# Refining a nanobody against ribosomal protein L29

The target is the bacterial 50S ribosomal protein L29: MTMKLRKNDLLEIKKGGLTAIVAKLTQLQVERAKLAGLKMKNELKNLREPKVIRRAIAQLQTLISQVKEIK

The starting binder is a nanobody (VHH): QVQLQESGGGLVQAGSSLRLACAATGSSSSSSAMGWYRQAPGKQRGMVAIITANGNTIYADSVKGRFTISRDNAKNTVYLQMNSLKPEDTATYYCHAYSLPPGSTGFGGDSYWGQGTQVTVSS

This is the structural model for those sequences.
């Protein structure tokens, strides 16, 4: 399974509220740091993974802004 | 299974302080994020404050500068220090935890709610 966030994935995470969104964001930020380390060691096998994670992080950050603006 | 127990609510006068605690127990002690929500009668439940496992915090604008969320990982307990309380802070305060599976990069996780603790602030 990829780390790409699809529409249904965003809907499921949104059901868990801001707590779930921030929890997933934290998880992806840890994964991004791991991939950066592998890239620095020239051990990264899937060179598309960093772009996929950056996109997923951006999608979650957008969702956080949307949820907070409802207040 | 994670169980959440809130404590620390009560009736206080405006300007007073209260400290809420939420103790997490159960088979999973590694919550990815925990937080406090509140719901007043006739209103939707709204976020108050969230703290992540790595210590990042998010606050609702209405409580910034007055409320502080913190955690004690050894006790699996999250605290909400509420200073300069106002009547509009009156609500049932709920603890929320979201737990992601260990070692998983999947999209599923489990949501846990406490039963709530009443905070009433009189003028």
């Amino acid at each position: 399974m990829t780390m790409k966030l699809r529409k249904n994935d965003l809907l499921e995470i949104k059901k868990g509220g801001l707590t779930a969104i921030v929890a997933k964001l934290t998880q992806l930020q840890v994964e991004r740091a791991k991939l950066a380390g592998l890239k620095m060691k020239n051990e990264l096998k899937n060179l598309r993974e960093p772009k996929v994670i950056r996109r997923a992080i951006a999608q979650l950050q957008t969702l956080i802004s949307q949820v907070k603006e409802i207040k | 299974q994670v169980q959440l127990q809130e404590s620390g609510g009560g009736l206080v006068q405006a300007g007073s302080s209260l400290r809420l605690a939420c103790a997490a127990t159960g088979s999973s002690s590694s919550s990815s994020a925990m937080g406090w929500y509140r719901q007043a009668p006739g209103k939707q439940r709204g976020m108050v404050a969230i703290i992540t496992a790595n210590g990042n915090t998010i606050y609702a604008d209405s409580v910034k500068g007055r409320f502080t969320i913190s955690r004690d990982n050894a006790k699996n307990t999250v605290y909400l220090q509420m200073n300069s309380l106002k009547p509009e802070d009156t609500a049932t305060y709920y603890c929320h935890a979201y737990s992601l599976p260990p070692g998983s990069t999947g999209f599923g996780g489990d949501s846990y709610w406490g039963q709530g603790t009443q905070v009433t602030v009189s003028s």

The site is mostly helical, running from target D9 to E31, with a loop near the amino terminus alongside. The nanobody's framework and CDR2 meet target L18, T19 and V22, CDR1 faces A23, and CDR3 stretches from T19 to Q27 and across to M3 and D9. Residues are numbered sequentially along each chain, not by an antibody scheme.

All structures and effects on binding described here are computed predictions, not laboratory measurements. Each step makes one or two replacements in the template, the best design so far, and is compared with it.

## The helix face around target A20 and A23

Step 1 combines N54A in CDR2 with Y98P in CDR3, and the variant ranks worse. In the template, binder N54 only grazes target T26, while Y98 lies against target T19, A20 and A23. Proline removes that broad ring and constrains the backbone, which may matter more than trimming N54. The variant has no reliable modelled pose, however, so its contacts cannot settle the question. The template stays.

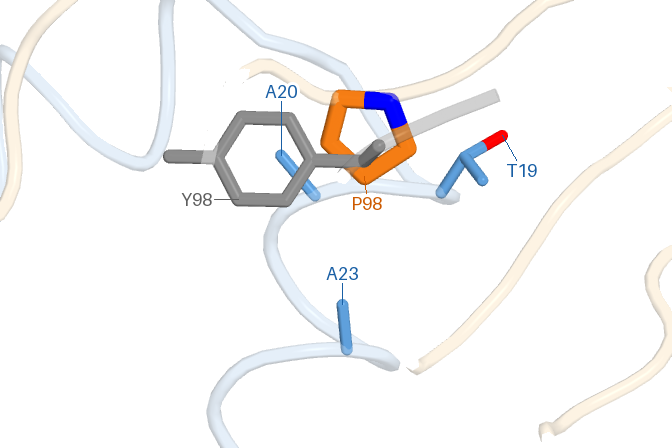
Y98P is shown with target T19, A20 and A23, with the old side chain gray, the new one orange and target residues blue, as in all the close-ups. Each close-up shows one of several predicted models, with close polar atoms joined by dashes; the text follows the consensus of the predictions, so the two can differ.

Step 2 tries Y98D alone, for a large predicted loss. Again the complex cannot be placed with confidence. The target's two alanines and threonine offer no positive charge to an aspartate, so a short, charged side chain is probably a poor substitute for a ring covering them. Y98 is retained.

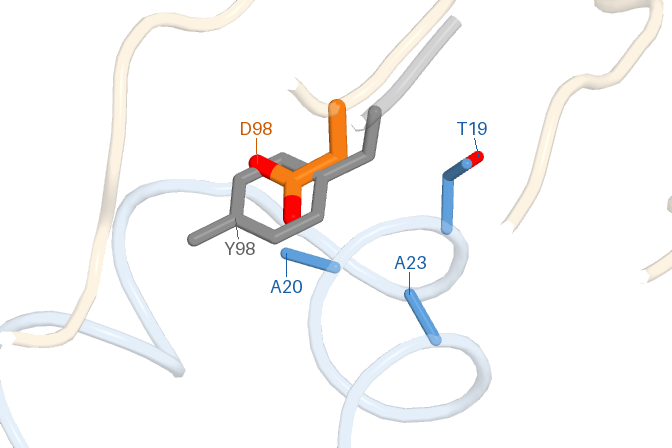
Y98D is shown with target T19, A20 and A23.

In step 3, T52F in CDR2 accompanies Y98W, and the calculation strongly disfavors the pair. Binder T52 sits at the edge of contact with target V22 and T26. Both replacements add bulk and either could crowd the helix, but no dependable pose emerges to show this. Neither is kept.

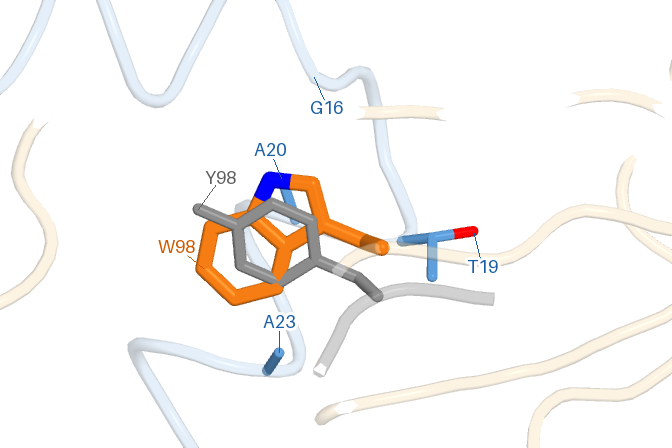
Y98W is shown with target G16, T19, A20 and A23.

Step 4 pairs Y98F with L100R, both in CDR3, and the predicted effect is negative. Phenylalanine drops only the tyrosine hydroxyl, whereas arginine replaces a leucine resting against target A23 and Q27 and may bring positive charge close to target K24. The pose is uncertain and the two effects cannot be separated. The starting design remains the template.

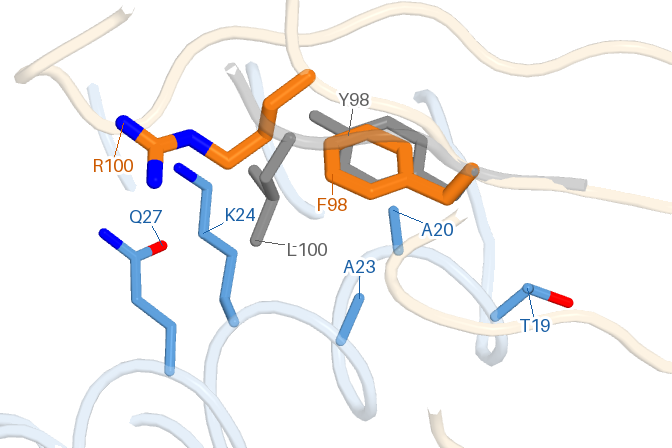
Y98F and L100R are shown with target T19, A20, A23, K24 and Q27.

## CDR1 and the loop beside target Q27

Step 5 introduces S32A in CDR1 and S104G in CDR3, with essentially no predicted change. Binder A32 touches target A23 as the serine does, and G104 keeps the hydrogen bond to target Q27. That bond comes from the binder's backbone, which plausibly explains why the side chain can go. The template is unchanged.

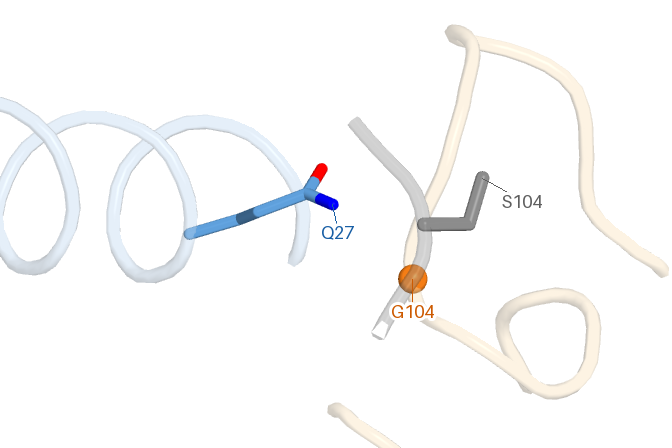
S104G is shown with target Q27.

Step 6 makes Y59W in CDR2 and G103L in CDR3, giving a predicted gain. Binder position 59 only brushes target K68 with either ring. G103 has no steady contact, but L103 reaches target M3, Q27, L28 and E31, where its nonpolar surface can meet methionine, leucine and the carbon stems of the polar residues. Backbone hydrogen bonds also appear from binder P101 to target Q27 and from binder F107 to target K24. The leucine is the likelier contributor, though it is not tested alone. Both replacements enter the template.

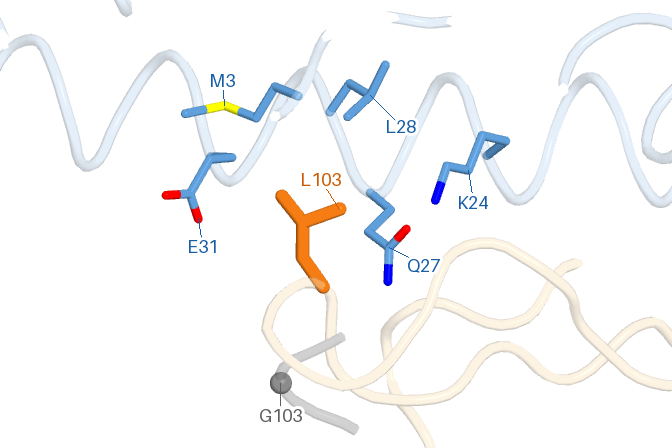
G103L is shown with target M3, K24, Q27, L28 and E31, with the old binder laid onto the new pose.

With A33L in CDR1, step 7 ranks far worse. Binder A33 sits against target A23, methyl group facing methyl group, and the leucine variant yields no trustworthy pose. The likely explanation is that the helix approaches too closely here to admit a larger, branched side chain. Alanine stays.

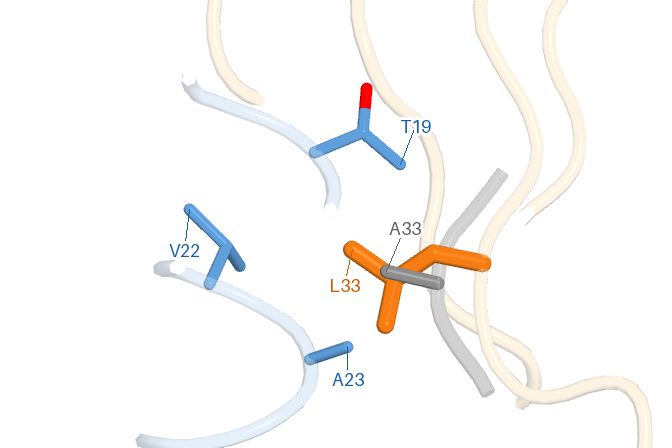
A33L is shown with target T19, V22 and A23.

Step 8 tries S32A together with the reversal L103G, and the result is a predicted loss. Binder A32 makes firmer contact with target A23, but G103 gives up all the leucine's packing. The backbone bonds from binder P101 and F107 disappear, as does a contact between binder T52 and target T26. Since S32A was part of a neutral pair earlier, this supports the inference that the side chain at 103 helps seat CDR3. The template keeps S32 and L103.

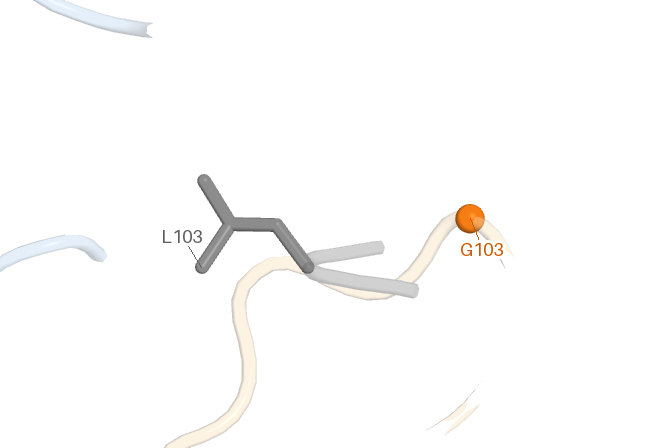
L103G is shown with the old binder laid onto the new pose and no target residue close enough to be drawn.

## CDR3 and the target's amino-terminal region

Step 9 makes the single CDR3 replacement F107V, which the calculation favors. The phenylalanine lies against target T2, M3 and K24. Valine instead meets target D9 and I13, while keeping the backbone hydrogen bond to K24. A compact, branched side chain seems to fit this stretch of helix better than a ring, and isoleucine is a natural nonpolar partner for it. V107 is carried forward.

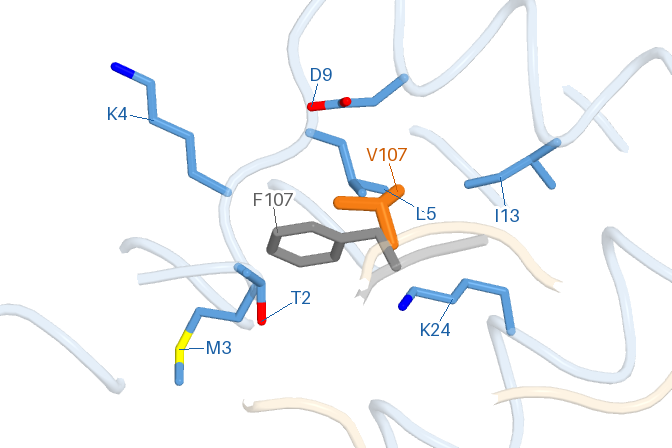
F107V is shown with target T2, M3, K4, L5, D9, I13 and K24.

In step 10, Y98Q and V107Y together have a strongly negative predicted effect. Binder Q98 still touches target T19 and A20, but with a flexible polar chain in place of a ring. Y107 lies against target E12, I13 and A20, leaving D9 and losing the backbone bond to K24. Elsewhere, binder L103 loses target L28 and binder I50 gains target V22. The result fits a preference for tyrosine at 98 and a small residue at 107, without showing which matters more. Both replacements are dropped.

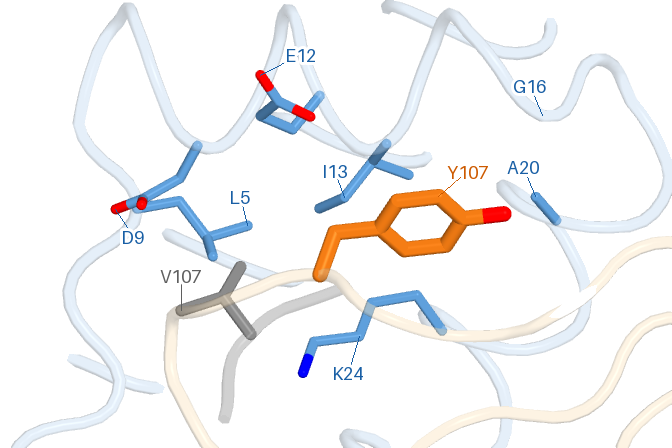
V107Y is shown with target L5, D9, E12, I13, G16, A20 and K24.

Step 11, L103V, ranks about level with the template. Valine keeps the contacts with target Q27 and E31 and the backbone hydrogen bond that leucine now makes to target T2, but falls short of M3 and L28. A shorter nonpolar side chain therefore appears sufficient here. With no advantage predicted, L103 stays.

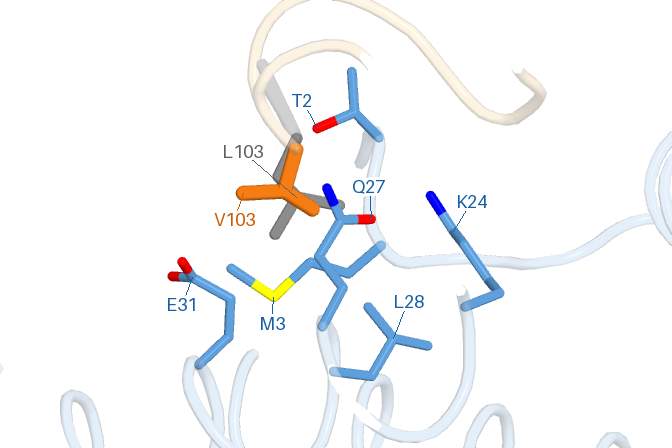
L103V is shown with target T2, M3, K24, Q27, L28 and E31.

L100G, in step 12, is disfavored by the calculation. Binder L100 covers target A23, K24 and Q27, whereas glycine only skims the last two. Binder L103 also loses its bond to target T2 and its contacts with M3 and E31. New contacts from binder I50 and T52 to target V22, and from Y98 to target A23, do not make up the difference. L100 probably both covers the helix and supports the loop beyond it, and it is retained.

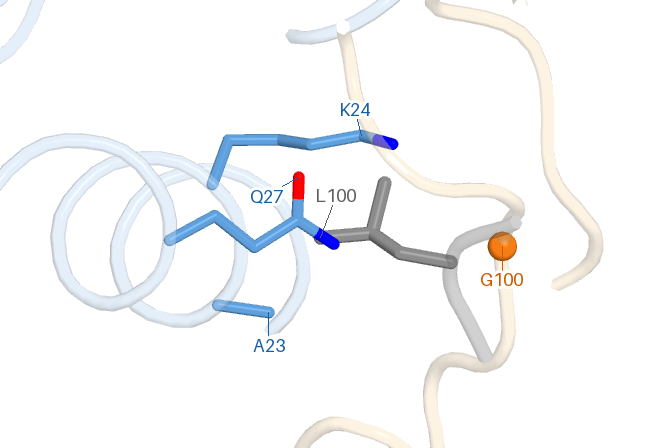
L100G is shown with target A23, K24 and Q27.

Step 13 combines M34N in CDR1 with G108L in CDR3, and the predicted effect is positive. Binder position 34 has only a glancing contact with target T19, before and after. G108 hardly reaches target E12, but L108 settles against D9, E12 and I13, presumably covering the isoleucine and the carbon portions of the two acids. Binder V107 gives up target I13, and Y98 trades target T19 for A23. The new leucine packing is the more visible explanation, although M34N may contribute. Both join the template.

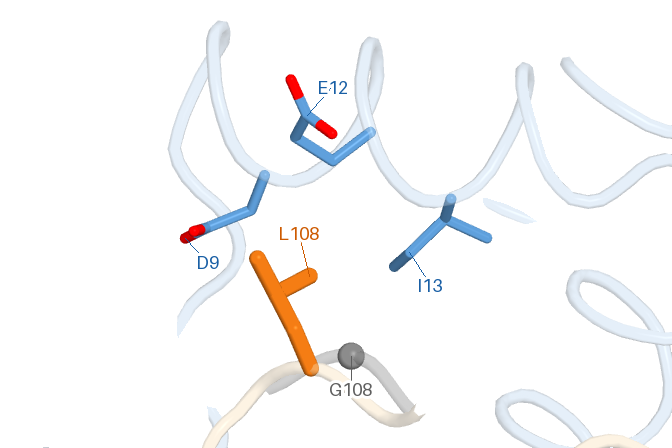
G108L is shown with target D9, E12 and I13.

## Around target T19, V22 and T26

Step 14 tests T52V in CDR2 with H96N in CDR3, and the predicted effect is neutral. Binder V52 makes closer contact with target T26. N96 preserves the histidine's packing and hydrogen bond with target T19 and adds a bond to the backbone of target G16. An amide seems able to fill the histidine's polar role, but the extra contacts bring no net gain, and the template stands.

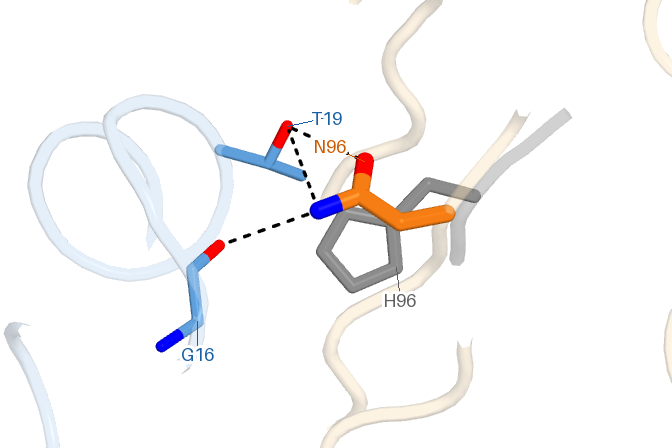
H96N is shown with target G16 and T19.

Step 15 brings A33N in CDR1 and A53Y in CDR2, and the design ranks worse. Binder N33 still touches target A23 and adds a hydrogen bond to the backbone of target T19. Y53 reaches target T26, where alanine has no steady contact. Meanwhile, binder I50 loses target T19 and Y98 regains it. As with leucine, a larger residue at 33 may disturb a close fit, though this pair alone cannot show that. Neither replacement is kept.

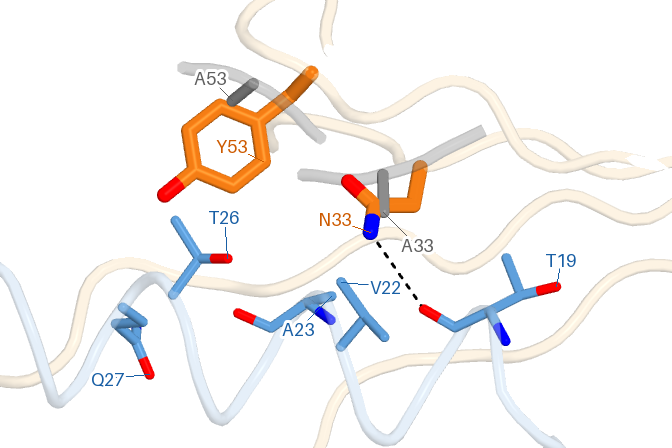
A33N and A53Y are shown with target T19, V22, A23, T26 and Q27.

In step 16, A53Y is paired with the CDR2 reversal W59Y, and the ranking is essentially unchanged. Binder Y53 again rests against target T26, and neither ring at 59 holds a steady contact. Unless the two effects cancel, this points to A33N as the cause of the previous loss and to W59 as a minor part of step 6. The template stays.

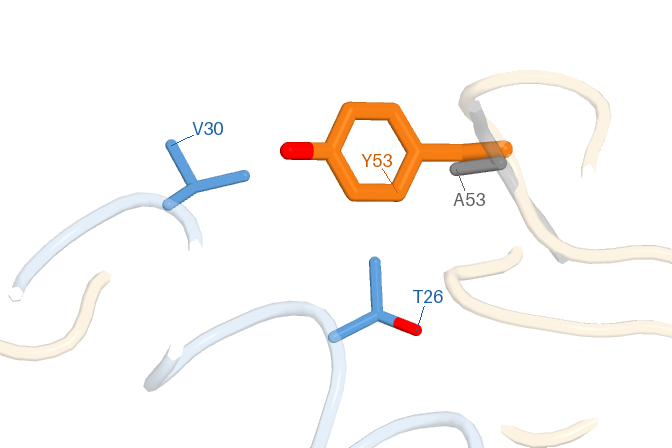
A53Y is shown with target T26 and V30.

Step 17 makes I50T in CDR2 and G106S in CDR3, for a predicted loss. Binder I50 spans target L18, T19 and V22, while the smaller, more polar threonine keeps only L18. Position 106 remains on the fringe of target T2 and K24. Binder A33 and Y98 pick up target T19, and binder I58 picks up L18, without rescuing the design. Reduced nonpolar cover at 50 is a plausible cause, though losing glycine's flexibility could also count. Both replacements are set aside.

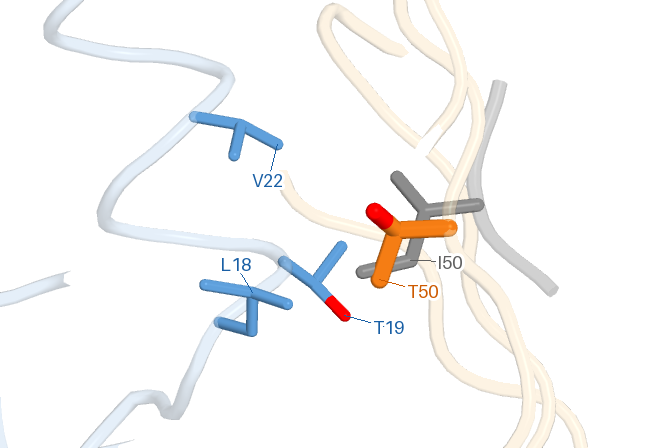
I50T is shown with target L18, T19 and V22.

## The whole interface

The best design comes from step 13 and carries M34N, Y59W, G103L, F107V and G108L. It ranks far better than the start, and its interface is predicted with confidence.

Its sequence is: QVQLQESGGGLVQAGSSLRLACAATGSSSSSSANGWYRQAPGKQRGMVAIITANGNTIWADSVKGRFTISRDNAKNTVYLQMNSLKPEDTATYYCHAYSLPPLSTGVLGDSYWGQGTQVTVSS

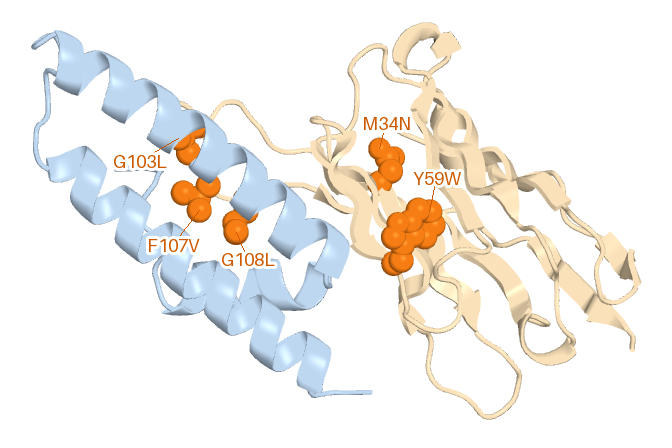
The whole final complex is shown with the target pale blue, the binder pale orange and the side chains that differ from the start as orange spheres.

The predictions favor a close, mostly nonpolar fit around a polar anchor at target T19. Binder Y37 and H96 hydrogen-bond to that threonine, and asparagine appears tolerable at 96. Beside it, binder M47, I50 and I58 cover the patch formed by target L18 and V22, although M47, I58 and Y37 are never varied. Over target A20 and A23, the calculation prefers a small alanine at binder 33 and tyrosine at 98.

Further along CDR3, aliphatic side chains are favored: leucine at 100 against target A23, K24 and Q27, leucine or valine at 103 against Q27 and E31, valine at 107 beside T2 and D9, and probably leucine at 108 against D9, E12 and I13. The loop's backbone adds hydrogen bonds to target T2, K24 and Q27.

The predictions argue against bulk at binder 33, a negative charge at 98, a ring at 107 and glycine at 100 or 103, and less directly against a small polar residue at 50. Added contacts near target T26 bring no evident predicted benefit.